Side-chain swaps in a nanobody against an IS200/IS605 transposase

The target is an IS200/IS605 family transposase from a Planctomycetota bacterium, possibly just one domain of it.

Target sequence: MAHTYTRILIHMVFATIERSPLIHAELKPSLHAYMAGTVRNLGPHLYALNGVDDHCHLILDLPPKLALADFANQLKASTTKWVKKEHGADFGWQRGYGAFSMNQESLSRAVRYVETQEEHHKQTTFRDELESFVRLHGMEADPEFIDGEWKRA

Starting nanobody, numbered sequentially along the chain: EVQLVESGGGLVQPGGSLRLSCAASGRTDRINYMAWFRQAPGQEREFVAGINLLFGSTLYADSVRGRFTNSRDNSKNTLYLQMNSLRAEDTAVYYCAALDIYVGGSRHYPGLYLYWGQGTLVTVSS

Computed backbone of the complex, before any changes:
């Protein structure tokens, strides 16, 4: 990109199958390390990564040549394979994701939000959180999407 | 590439104090979190203290809370660990580590960190 300037800041969220609490405390640190490595290999610049037992948040700068859907699919596929290999258990991500753009002056607030996810979710579910982000970005919350049900597969 | 060099280790008596330094050089513009780990013989590396370079907030392992203080100079190129009220169980090689992202509860995990110093030995003995 010799003469191209981009700043495509994305807050991405996705959840485990049916929002099951599959990301146990003993799995979480190594999963996050694996995910961070995978994101670096795929190309985005990762600013923050965190989550709790049923979902993950990423703050990233997306390269202009990488389609968001391709990135999400590759990250999910790679991490699913890794977890199954390391733990031998049924693991998977819910189909779909949330992805919300932001400007540069919002970046530090977004990073803080992601860094403090454990504290936030003591009182707020993923459904409430996702619904709030959908409304904040001027969209109507779709109960089928928010609930993460498998029926659309 | 980022290089981290620890200094300030040594022999100290129980109840004494010691100050460790970690000088960072190279492409430090992408470092967003720095931490101290320690490793005693036969043990795994253990998180000691960390600092978020964006917010300046610090975090301490329970075993050192109230005794150790993490700080940095205004240039943010040097991280310090002030260790007070030292005990025999604080004997370890102390490592400085750096990370390019912010991660909540997983920041205690050594496998997350990209850059490591060579370590500086702290011995607490009478």
């Amino acid at each position: 990109m010799a003469h191209t300037y981009t700043r495509i800041l994305i807050h991405m969220v996705f959840a485990t199958i049916e929002r099951s609490p599959l990301i146990h405390a003993e799995l979480k640190p190594s999963l996050h390390a694996y995910m961070a490595g995978t994101v670096r290999n795929l190309g985005p610049h990762l600013y923050a990564l965190n989550g709790v037992d049923d979902h993950c948040h990423l703050i990233l700068d997306l390269p202009p040549k990488l389609a968001l859907a391709d990135f999400a699919n590759q990250l999910k596929a790679s991490t699913t394979k890794w977890v199954k290999k390391e733990h031998g258990a049924d693991f998977g991500w819910q189909r779909g994701y949330g992805a919300f753009s932001m400007n540069q002056e919002s970046l530090s607030r977004a990073v803080r939000y992601v860094e403090t996810q454990e504290e936030h979710h003591k009182q707020t579910t993923f459904r409430d959180e996702l619904e709030s982000f959908v409304r904040l970005h001027g969209m109507e919350a779709d109960p089928e999407f928010i609930d993460g049900e498998w029926k659309r597969a | 590439e980022v290089q981290l060099v620890e200094s300030g280790g040594g022999l100290v008596q129980p109840g004494g104090s010691l100050r460790l330094s970690c000088a960072a050089s190279g492409r430090t513009d992408r470092i967003n979190y720095m931490a101290w780990f320690r490793q005693a013989p036969g043990q795994e590396r253990e998180f000691v203290a960390g600092i978020n370079l964006l917010f300046g907030s610090t975090l301490y392992a329970d075993s050192v809370r109230g005794r150790f203080t993490n700080s940095r100079d205004n240039s943010k190129n040097t991280l310090y660990l002030q260790m007070n009220s030292l005990r025999a169980e604080d004997t370890a090689v102390y490592y400085c580590a750096a990370l390019d992202i912010y991660v909540g509860g997983s920041r205690h995990y050594p496998g997350l960190y990209l850059y490591w110093g060579q370590g500086t030995l702290v011995t607490v003995s009478s």

All structures and changes in binding here are computed predictions, not measurements.

The first design makes the swap G105T in the nanobody's CDR3, and computed binding goes up. Glycine offers only a backbone hydrogen bond to the target's E118. Threonine keeps that bond, rests against E118 and adds side-chain hydrogen bonds to target K28 and E118. A small polar group seems to suit this charged patch, and the design becomes the running best.

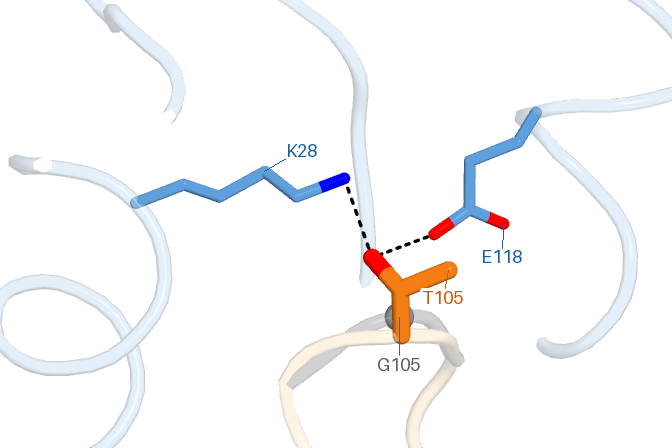
G105T beside target K28 and E118, with the old side chain in gray, the new one in orange and target residues in blue. In every panel, a dashed line is a polar contact in that particular model; the text follows the consensus of the predictions, so the two can differ.

With Y102M+V103K in CDR3, predicted binding is far weaker. In the running best, Y102 makes backbone hydrogen bonds to Y47 and L49 on a target strand, while V103 leans on L49. The variant cannot be placed reliably on the target. A charge beside that leucine may be costly, but the swaps cannot be judged separately.

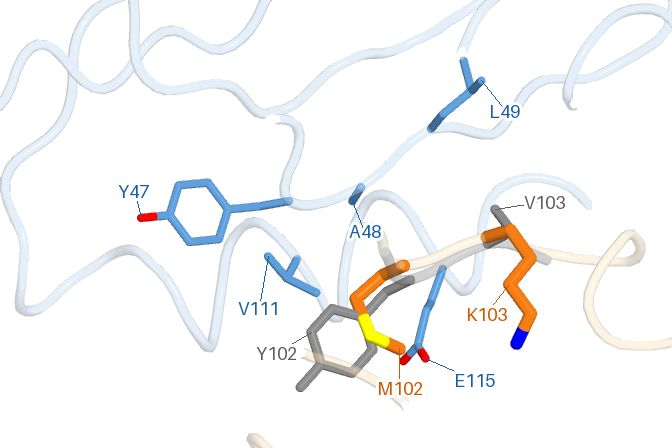
Y102M+V103K with target Y47, A48, L49, V111 and E115.

L54F, in CDR2, makes the modelled interface deteriorate. Leucine and phenylalanine both touch S108 on a target helix, so the larger ring finds no new partner. The contacts do not explain the drop.

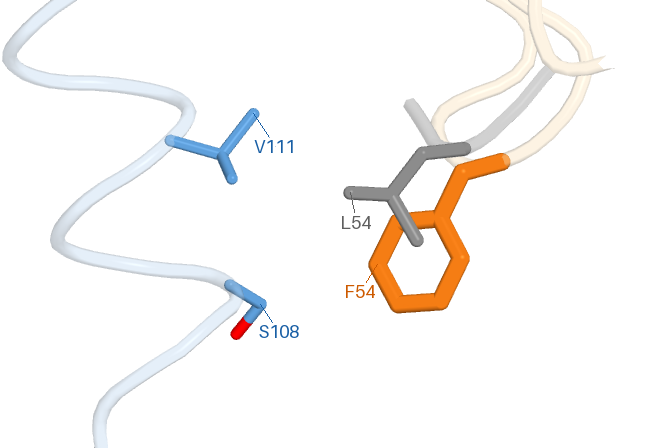
L54F near target S108 and V111.

Next comes S106N in CDR3, and computed binding goes down sharply. Like serine, asparagine touches target P29 and hydrogen-bonds to H32, and it also reaches K28. But the nanobody shifts, pulling its L54 off target S108 and its Y102 off A48 and V111. The site probably has little room for a longer side chain.

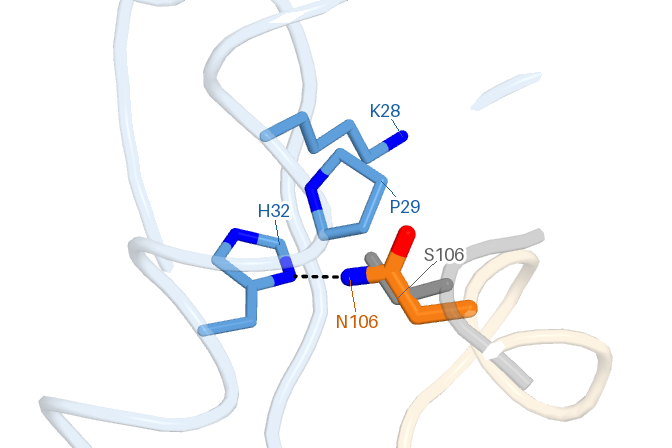
S106N with target K28, P29 and H32.

Y102V+T105N gives stronger predicted binding. Valine keeps the backbone bonds to target Y47 and L49, still touches V111, and trades contact with A48 for E115. Its branched shape favors the extended backbone that strand pairing needs, which may help. Asparagine holds the bond to target K28 and the backbone bond to E118, though the side-chain bond to E118 goes, as does nanobody L54's contact with S108. Either swap could be responsible, and both enter the running best.

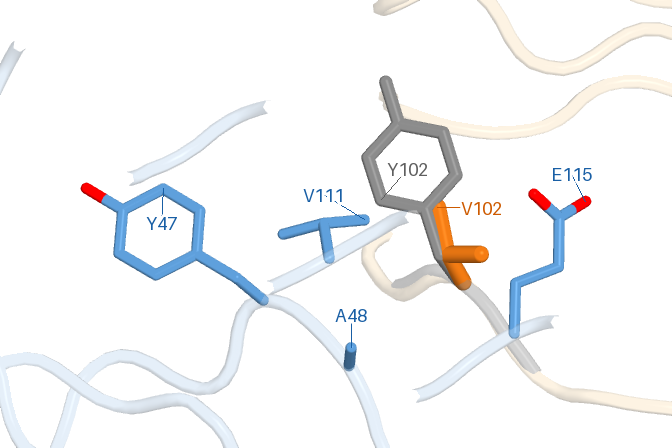
Y102V among target Y47, A48, V111 and E115.

The modelled interface deteriorates with I101V+V102A, which trims neighboring CDR3 side chains. Isoleucine lies against target L46, Y47 and L49, whereas valine touches L46 and A48. Alanine preserves the backbone pairing and picks up target A48, but loses V111. Together the swaps may leave too little hydrophobic bulk along the strand.

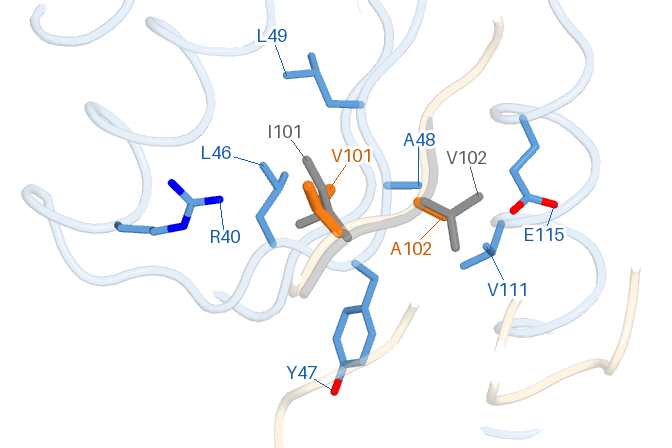
I101V+V102A with target R40, L46 to L49, V111 and E115.

S57K+V102L leaves computed binding about level, and the running best stands. In CDR2, serine only grazes target E115, and lysine finds no lasting partner despite that nearby negative charge. Leucine at 102 keeps the backbone bonds and the contact with target V111 while giving up E115, so this position appears to accept different hydrophobic shapes.

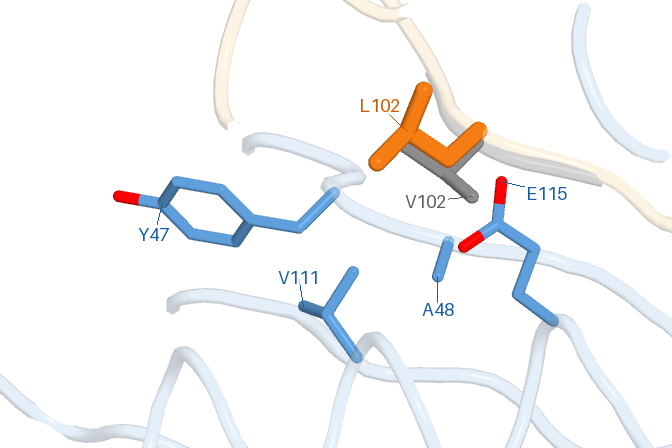
V102L beside target Y47, A48, V111 and E115.

For N32K+I101V, the modelled interface improves. In CDR1, asparagine hardly reaches target Y47, but the longer lysine lies against it and hydrogen-bonds to H45. V101 again touches target L46 and A48, and V102 gains A48 too. The new reach from CDR1 is a plausible cause, although no design tests N32K alone. Both swaps join the running best.

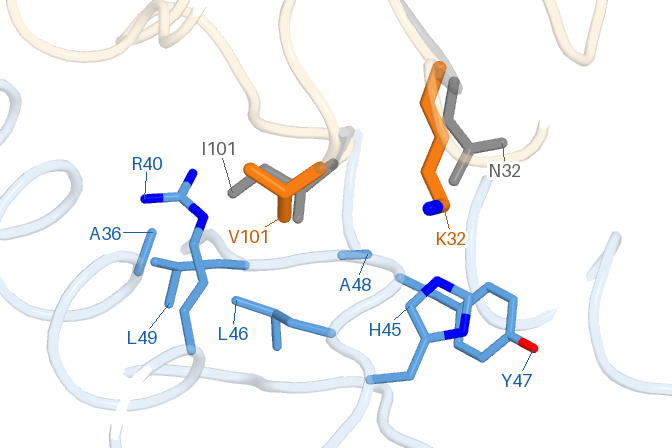
N32K+I101V with target A36, R40 and H45 to L49.

Predicted binding is much weaker after V103N+Y109H in CDR3. Asparagine replaces valine's hydrophobic contact with target L49 with hydrogen bonds to that residue's backbone and to H32. Histidine still covers target P29 and S30 but loses A33. Elsewhere, nanobody Y33 gains a bond to target E115, while K32 lets go of H45 and Y47, and F55 leaves S108. The added polar bonds apparently cannot make up for these losses.

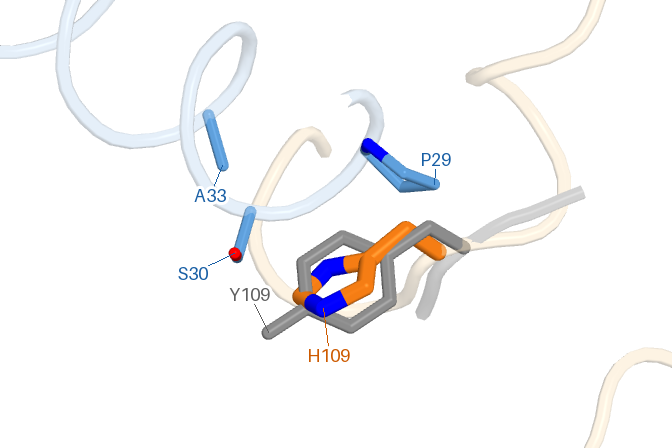
Y109H against target P29, S30 and A33.

F55G+G104A sends computed binding far down. In CDR2, phenylalanine spans S108, V111 and R112 on a target helix, where glycine merely brushes R112. In CDR3, alanine presses against target E115, and neighboring N105 loses its bonds to K28 and E118. Nanobody L54 picks up target Y47 and V111, but that seems a poor trade. Both the missing ring and the added methyl could contribute.

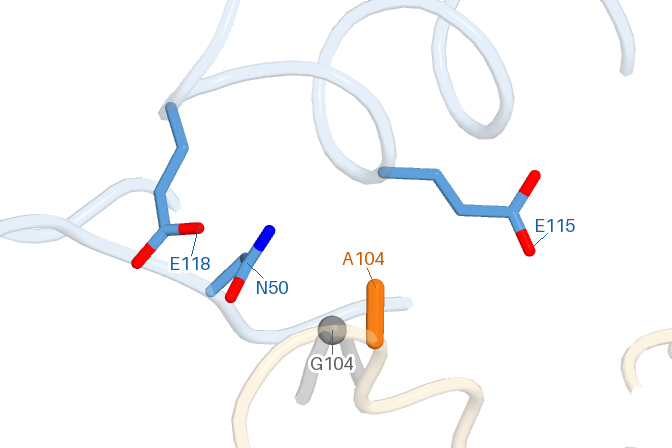
G104A near target N50, E115 and E118.

With G104L alone, the modelled interface deteriorates severely. Glycine sits lightly among target L49, N50, E115 and E118, whereas leucine lodges against H32, A36 and L49. Nanobody V103 now pairs with the backbone of target Y47, suggesting that the loop has slipped along the strand, and the bonds from K32 to target H45 and from N52 to target E115 disappear. Glycine's small size or flexibility probably lets the loop sit as it does.

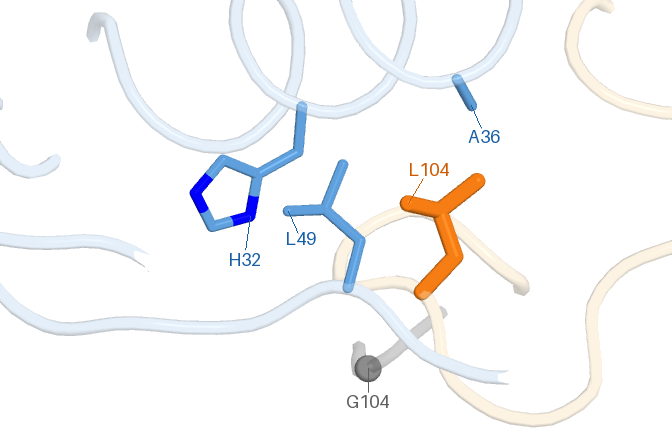
G104L with target H32, A36 and L49, the old nanobody overlaid on the new pose.

K32Y makes little difference to predicted binding. Tyrosine hydrogen-bonds to target H45 and rests on Y47, just as lysine does, which suggests that reach and a polar tip matter more than charge here. The running best keeps lysine.

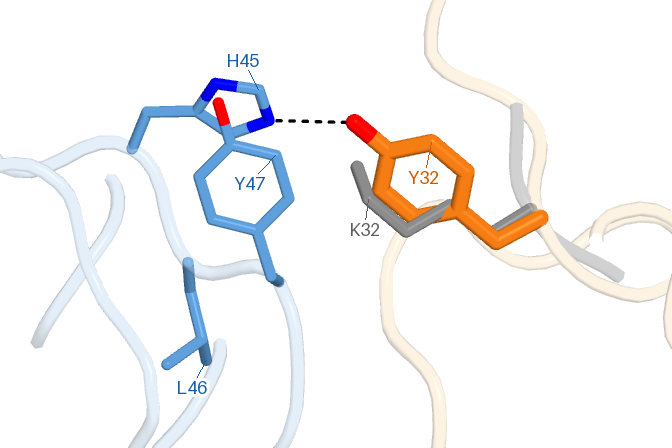
K32Y beside target H45, L46 and Y47.

Computed binding goes down steeply with L99Y+S106L in CDR3. L99 has only a glancing contact with target R40, while S106 nestles against P29 and bonds to H32. The variant has no dependable pose from which to read contacts. Leucine cannot make serine's hydrogen bond and may crowd the site, though the tyrosine could also be to blame.

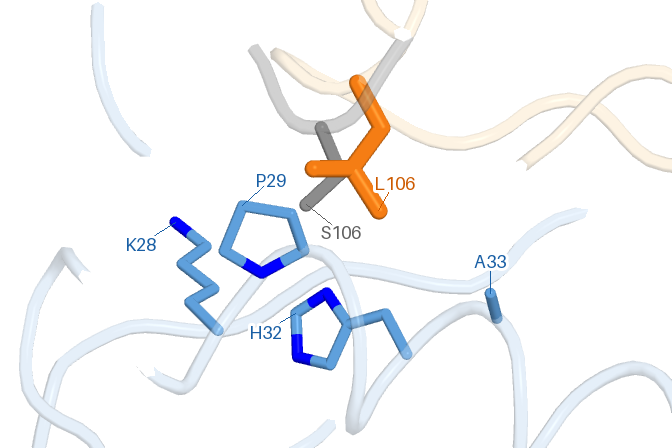
S106L with target K28, P29, H32 and A33.

R30Y+G111S yields weaker predicted binding. In CDR1, tyrosine touches target H45 as arginine does, and in CDR3, serine stays as marginal to target A33 as glycine. The differences lie elsewhere: nanobody G104 gains a backbone bond to target N50, while Y109 loses S30 and A33. Replacing the glycine may reshape the loop around Y109, but that cause is uncertain.

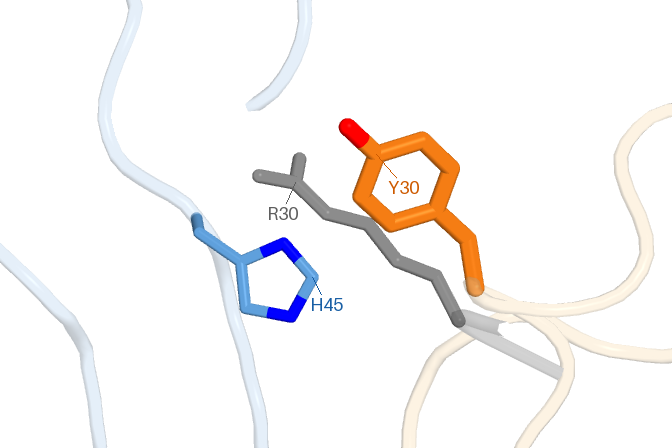
R30Y next to target H45.

Under F55H+G104S, the modelled interface deteriorates greatly. Histidine keeps phenylalanine's contacts with target S108, V111 and R112 and adds a bond to E115. Serine, where glycine made only light contact, bonds to the backbones of target L49 and E115. Yet nanobody N105 gains a bond to target N50 and loses those to K28 and E118. The same loss accompanies G104A, hinting that even a small side chain at 104 disturbs its neighbor.

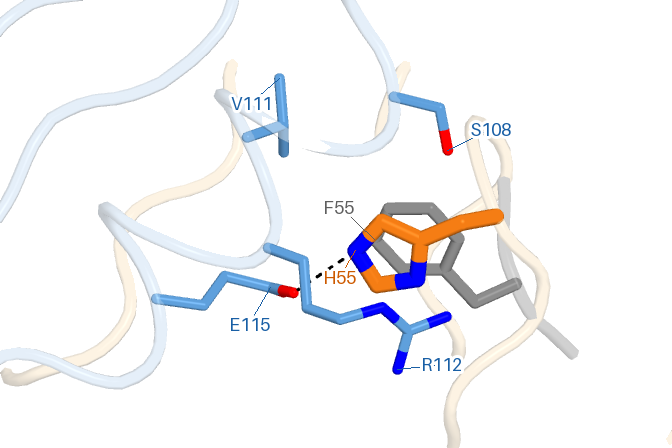
F55H with target S108, V111, R112 and E115.

N105P+S106N makes predicted binding far weaker. Proline still touches target E118 but has neither a backbone NH nor a polar side chain, and the bonds to E118 and K28 vanish. N106 keeps the bond to target H32 and reaches K28, while nanobody V103 comes away from L49. Since S106N also fares badly alone, proline's share is unclear.

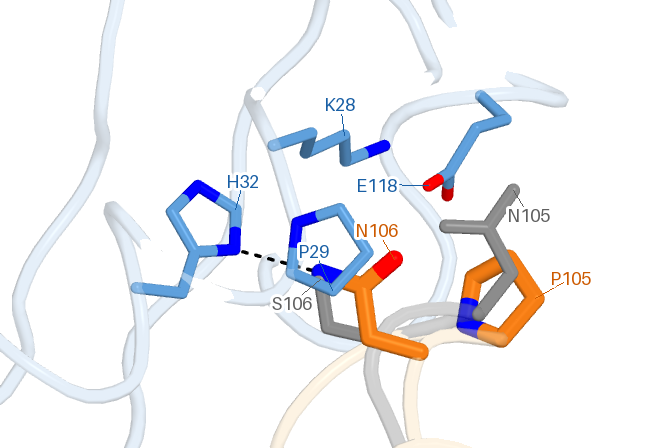
N105P+S106N with target K28, P29, H32 and E118.

The best design overall carries N32K+I101V+Y102V+G105N relative to the start. Its predicted binding is far stronger, and its interface is modelled with confidence.

Final sequence: EVQLVESGGGLVQPGGSLRLSCAASGRTDRIKYMAWFRQAPGQEREFVAGINLLFGSTLYADSVRGRFTNSRDNSKNTLYLQMNSLRAEDTAVYYCAALDVVVGNSRHYPGLYLYWGQGTLVTVSS

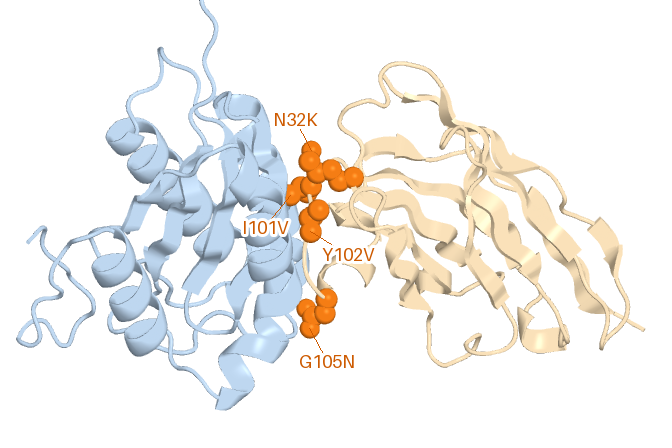
The final complex, with the target in pale blue, the nanobody in pale orange and the changed side chains as orange spheres.

The predictions favor a CDR3 that pairs its backbone at position 102 with target Y47 and L49, using hydrophobic side chains from 101 to 103. Valine serves at all three, and leucine appears acceptable at 102. Beyond that stretch, they favor glycine at 104, threonine or asparagine at 105 for target K28 and E118, and a small serine at 106 for P29 and H32.

Around this core, the favored design has lysine at 32, or equally tyrosine, to reach target H45 and Y47. It keeps the aromatic F55 over target S108, V111 and R112, and Y109 over P29, S30 and A33. Nanobody D100's salt bridge to target R40 and N52's bond to target E115 are also retained, though neither position is varied.

The predictions most clearly argue against extra bulk at 104 or 106, and less strongly against phenylalanine at 54. Polar or charged residues at 103, alanine at 102, proline at 105 and replacements for F55 or Y109 look risky, but appear only in paired swaps. On this target, a new hydrogen bond seems worth having only when the rest of the interface stays seated.